Mutations in a minibinder against a Streptomyces single-stranded DNA-binding protein

The starting design was a 94-residue minibinder that laid its strands and loops against the strands and loops of a single-stranded DNA-binding protein from an unclassified Streptomyces. All structures and outcomes described here were predicted computationally, not measured by experiment.

Target sequence: MNETLVTLVGNAATGVEFRETATGGMARFRFAVTPRRWDREKQLWADGHTSFYTVWAWRSLAWNLSGSVSIGEPLVVHGRLKVREEEREGQRRTSVDVEAVAVGHDLSRGTAAFRRLSKAEPSPAVQAGSADAERSPTERQEGVPALASAP

Starting design: DEAERAFRRAQRRVMRDLRRALRREGIRDVWIEPLDEDGFPYDGEIEFGGDEEYDDDQPMVLQSRQFVLYIPPGVNPETRRIVRRIARRVLRRQ

Predicted structure:
Amino acid sequence: MNETLVTLVGNAATGVEFRETATGGMARFRFAVTPRRWDREKQLWADGHTSFYTVWAWRSLAWNLSGSVSIGEPLVVHGRLKVREEEREGQRRTSVDVEAVAVGHDLSRGTAAFRRLSKAEPSPAVQAGSADAERSPTERQEGVPALASAP
Amino acid sequence: DEAERAFRRAQRRVMRDLRRALRREGIRDVWIEPLDEDGFPYDGEIEFGGDEEYDDDQPMVLQSRQFVLYIPPGVNPETRRIVRRIARRVLRRQ
Repeated sequence: MNETLVTLVGNAATGVEFRETATGGMARFRFAVTPRRWDREKQLWADGHTSFYTVWAWRSLAWNLSGSVSIGEPLVVHGRLKVREEEREGQRRTSVDVEAVAVGHDLSRGTAAFRRLSKAEPSPAVQAGSADAERSPTERQEGVPALASAP
Repeated sequence: DEAERAFRRAQRRVMRDLRRALRREGIRDVWIEPLDEDGFPYDGEIEFGGDEEYDDDQPMVLQSRQFVLYIPPGVNPETRRIVRRIARRVLRRQ
């Protein structure tokens, strides 16, 4: 168990890409983190350089992410950091990936509606961006179907 | 294959043109990241944080099939409008 765990605070820089696979759902999105640093000259907090991560999620987390997160939203992402070197078209590129363990909305930046997943639901991945306007609290459901959420 | 090569050529061209146009305007608070060809199929662009209801705590994001253009929270609305205009112009040439 020599994994690097990180907690990142930032914004979804893309919508959530969702796919059904043989082992369950897969989701990914780009995540932007812009640190704040003290600017001595201006005596104020200023933005540092933005870093981009690719966040991956699997199985039930993937499904829940695709139905819960839209482009631009403020998030906290906790997961396993992986830094890999890839080669594309003869060029070496560094990929910085986070395999998410937990993802939540950053409530210091806004509000979020929670709904307990009570049954297997049709995947909203095709309409994930438009579903936010239809997130009525009256749609609360109980329980989680074991088949849809099994890892 | 042929489609993958065409995608990457178009991607390089669009990102080059976009960076050049933004540099000409002296804009530095913009990040442009390439997207993979095998990502979700997006028809057209997805935009968040434009001029509709500006909130200083929100980023501006324009996502196309080939790249994401990102402006962190806190960047003033005039810069956002200029960037949006430039990005739309470059994408229209596609």

Binder W31 and Y70 rested on target T50 and F52, while binder V61 and Q63 met target I71. Binder E33, D36 and D38 paired with target arginines, and a loop placed binder F40 against target E17 and F18.

The first design combined W31M and E33Q. W31 had touched target H49, T50 and F52, hydrogen bonding to T50, and E33 had formed a salt bridge with target R30. The pair was strongly disfavored by the calculation, and no reliable complex emerged. Loss of the salt bridge may have contributed, although neither mutation was tested alone.

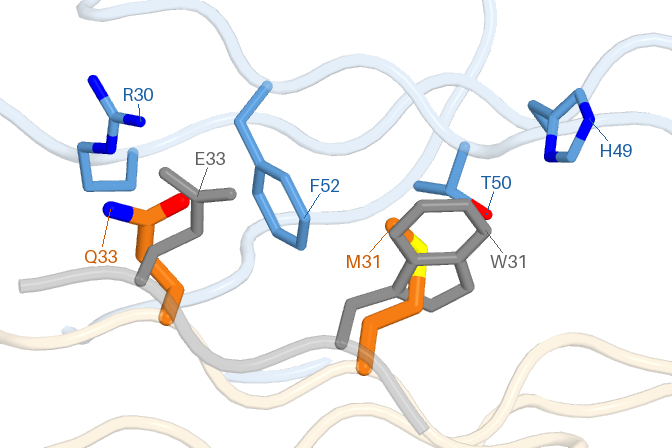
W31M and E33Q near target R30, H49, T50 and F52, with old side chains gray, new ones orange and target residues blue. Dashes in these pictures mark polar contacts in a single prediction; some don't hold up in repeat predictions, and the text doesn't count them.

W31S alone replaced the same tryptophan beside target H49, T50 and F52. It was predicted to bind better and became the working design. Serine kept only the F52 contact, while binder D57 gained a salt bridge to target R109 and binder V68 reached target A13. The smaller residue may have let the binder settle differently.

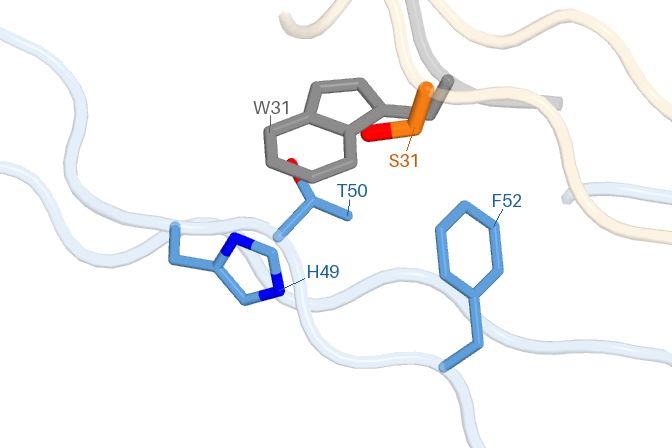
W31S near target H49, T50 and F52.

R8E and Y70H changed an arginine near target R88 and a tyrosine that hydrogen bonded to target N11 and lay against A32, T50 and F52. This design ranked far lower and could not be placed reliably. Because R8E should have relieved a charge repulsion, losing the tyrosine was a plausible cause, though it was not tested alone.

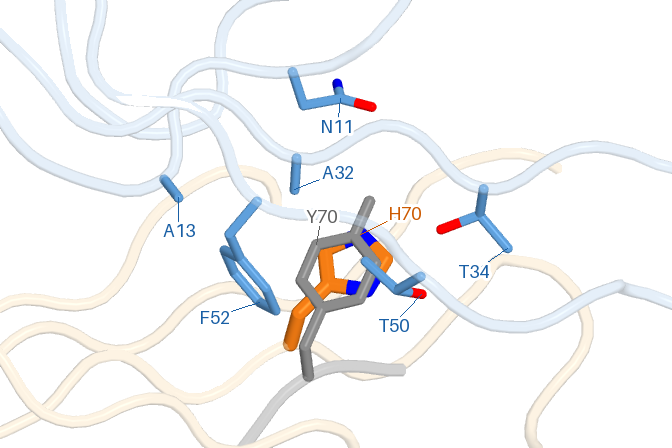
Y70H near target N11, A32, T50 and F52.

Y70A removed that same ring, while D38Y replaced an aspartate paired with target R28. The combination was predicted to impair binding severely, and its bound position was uncertain. Lost aromatic packing, lost charge pairing or both could have been responsible.

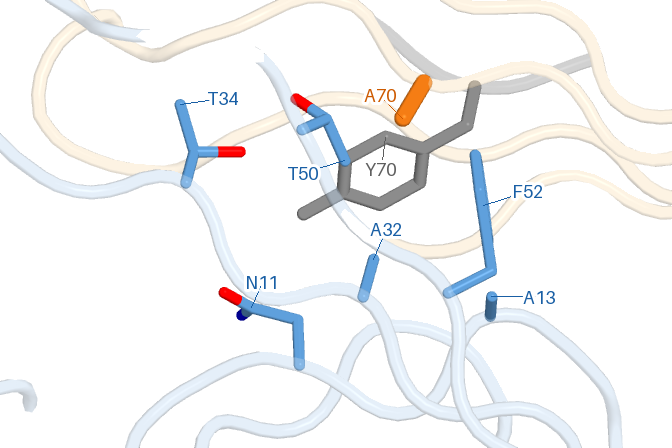
Y70A near target N11, A32, T50 and F52.

E47R and G49A altered two strand positions that lacked stable target contacts. The design ranked higher, and both mutations were kept. A49 now met target I71, R47 grazed target G15 and I71, and binder F40 spread onto target R19, M26 and R28. This packing may have outweighed the withdrawal of binder I46 and F48 from target I71.

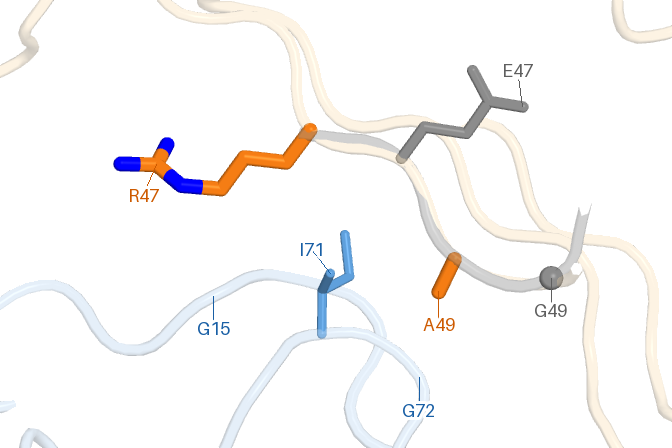
E47R and G49A near target G15, I71 and G72, with the old binder overlaid on the new pose.

R47N and P73V replaced residues in light contact with target G15 and I71, and with target N11 and D47, respectively. Predicted binding was essentially unchanged, and neither was kept. N47 rested on target I71, V73 skimmed target D47, and binder F40 exchanged some partners, suggesting an even trade.

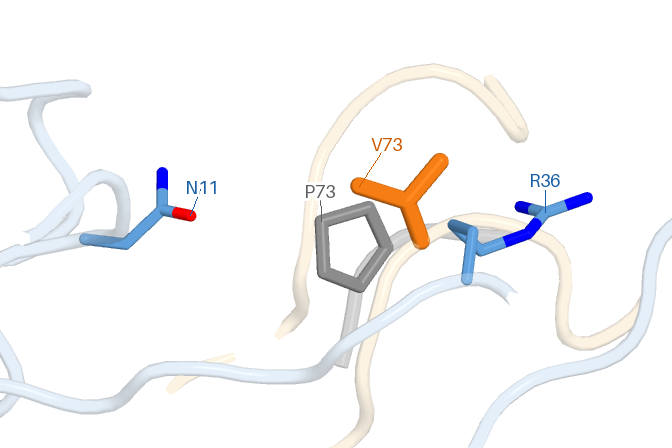
P73V near target N11 and R36.

Q63L and P72Q came next. Q63 had touched target T14 and hydrogen bonded to the backbone of target G15, while P72 had met target T34. The pair was expected to reduce affinity. L63 contacted target T14 and I71, and Q72 added a hydrogen bond to target D47, but binder V61 and V68 left target A13. That loss, or leucine's inability to bond with G15, may explain the decline.

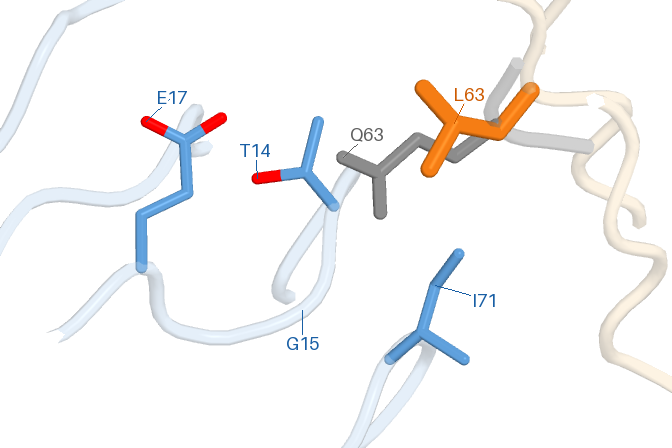
Q63L near target T14, G15, E17 and I71.

V61K changed a valine lying against target A13 and I71. It was predicted to bind far worse, with no dependable docking arrangement. This nonpolar patch probably could not accommodate a long, charged side chain.

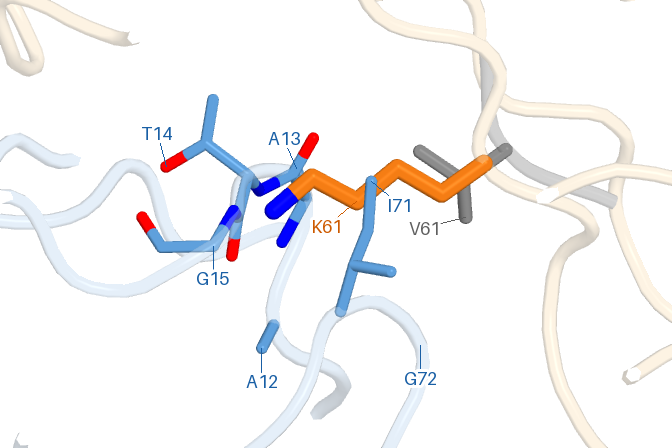
V61K near target A13 and I71, overlaid on the earlier pose.

D43S and E52D altered two loop residues without persistent target partners. The calculation favored the pair, and both joined the working design. The S43 backbone hydrogen bonded to target E17, the binder F40 backbone bonded to target R28, and binder Y42 settled on target T14 and E17. D52 remained unengaged, so removing a negative charge near E17 was the likelier explanation, though it was not isolated.

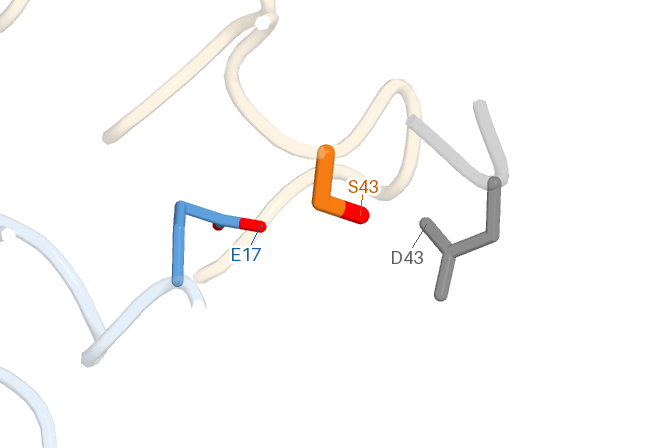
D43S near target E17, with the old binder overlaid on the new pose.

E33R and P73L replaced the glutamate paired with target R30 and a proline that brushed target N11, D47 and R109. The design ranked lower. R33 still touched target F52 but brought positive charge near R30, a plausible penalty, while L73 made only glancing contacts.

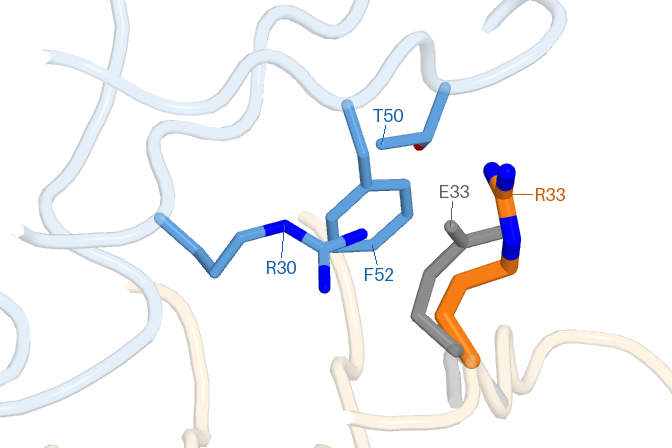
E33R near target R30, T50 and F52.

Q11D and P41M changed a helix residue that grazed target R93 and a loop proline that grazed target E17, R19 and R28. They were expected to reduce affinity sharply. The binder shifted, M41 lay against target R28 and F29, D11 had no lasting partner, and binder L35 left target R30. Proline may have held the loop in shape, but the two effects were not separated.

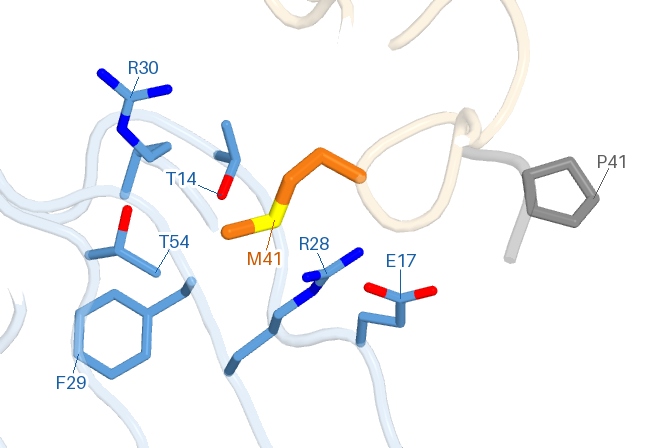
P41M near target E17, R28 and F29, with the old binder overlaid on the new pose.

E33R, again replacing the partner of target R30, was then combined with Y42L. Y42 had covered target T14, E17, R28 and R30. The design was predicted to bind worse. The R30 salt bridge disappeared, L42 scarcely reached E17, and binder S43 and R47 lost their bonds to it. The tyrosine ring may therefore have supported the surrounding loop.

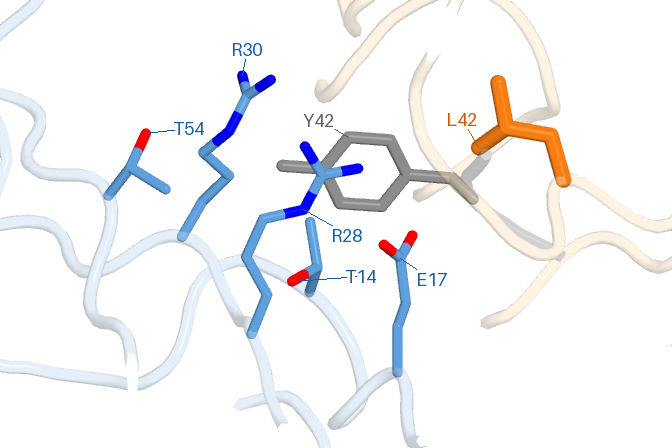
Y42L near target T14, E17, R28 and R30.

A49L and P59Q altered the alanine on target I71 and the proline on target N11 and G72. The calculation strongly disfavored them and gave no trustworthy complex. Either larger side chain might have crowded these close contacts.

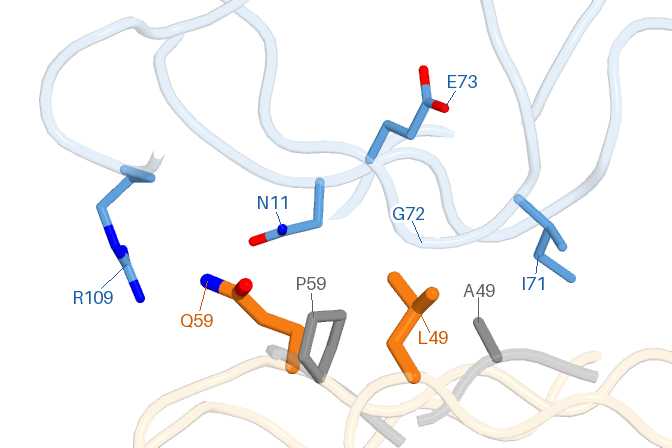
A49L and P59Q near target N11, I71 and G72, overlaid on the earlier pose.

Q63I and Y70N replaced the glutamine bonded to target G15 and the tyrosine on target N11, A32, T50 and F52. This design ranked far lower, and its placement was unresolved. Isoleucine has no side-chain hydrogen bond donor and asparagine has no ring, so both could have contributed.

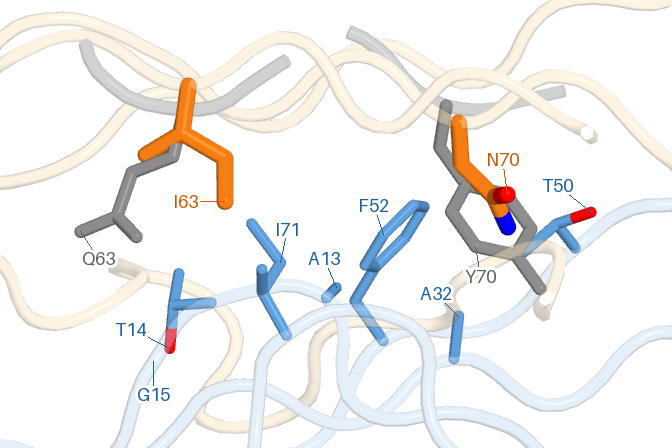
Y70N and Q63I near target T14, G15, A32, T50 and F52, overlaid on the earlier pose.

D56I and I71V changed two binder residues with no consistent target contact. They were predicted to improve binding and were carried forward. Neither new residue engaged the target, and the only added contact was between binder F40 and target A27. The contacts did not clearly explain the gain.

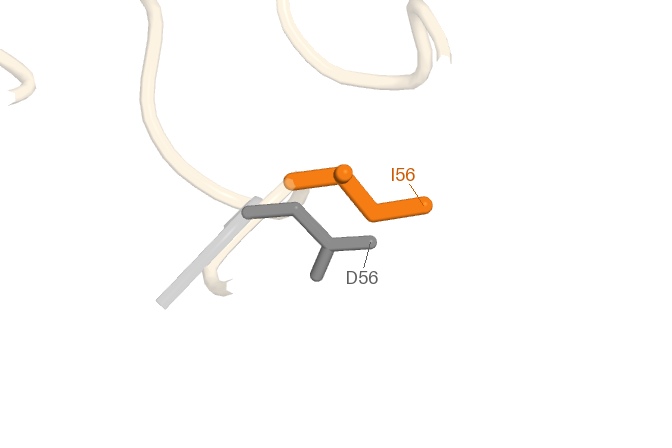
D56I, with no target residue close enough to be drawn.

Y42S and Q63K replaced the ring spanning target T14, E17, R28 and R30 and the glutamine bonded to target G15. The pair was predicted to bind much worse. S42 only brushed E17, binder S43 lost its bond there, and K63 touched T14 without bonding to G15. Both sites were probably weakened.

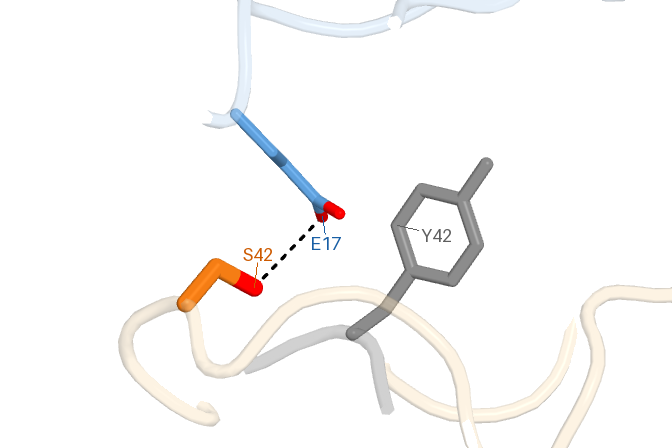
Y42S near target E17, with the old binder overlaid on the new pose.

L35K and P73L changed a leucine resting on target T14 and R30 and the proline skimming target N11 and D47. The design was heavily disfavored by the calculation, with no credible bound arrangement. Repulsion between the lysine and R30 was a possible cause, although P73L could not be excluded.

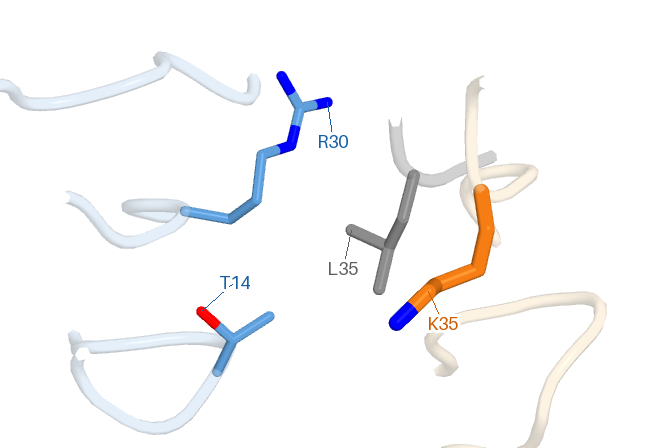
L35K near target T14 and R30.

The best design overall carried W31S, D43S, E47R, G49A, E52D, D56I and I71V. It ranked far higher than the starting design, and its interface was modelled with confidence.

Final design: DEAERAFRRAQRRVMRDLRRALRREGIRDVSIEPLDEDGFPYSGEIRFAGDDEYDIDQPMVLQSRQFVLYVPPGVNPETRRIVRRIARRVLRRQ

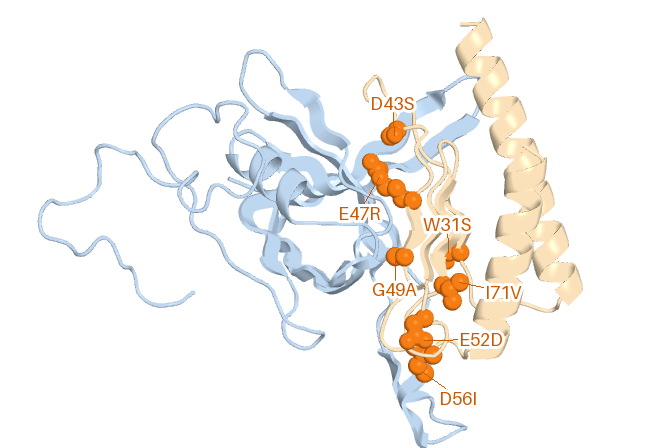
The final complex, with the target pale blue, the binder pale orange and side chains that differ from the start as orange spheres.

For this target, the predictions favored aromatic residues at binder F40, Y42 and Y70. F40 spanned target E17 to R19, M26 to R28 and W56; Y42 covered target T14, E17, R28 and R30; and Y70 lay on target A32, T50 and F52. They also favored compact nonpolar residues at binder A49, P59 and V61 around target I71 and G72, an acid at binder 33 and leucine at 35 facing target R30, and glutamine at binder 63 to bond with the backbone of target G15. Serine suited binder 31, while serine at 43 and arginine at 47 complemented target E17.

Only the preferences at binder 31 and 61 rested on single mutations; the others came from pairs or, for F40, from contacts alone. Within those limits, the predictions argued against lysine on the target's A13 and I71 patch, positive charge beside target R30, smaller replacements for binder Y42 or Y70, and loss of binder P41 or P59.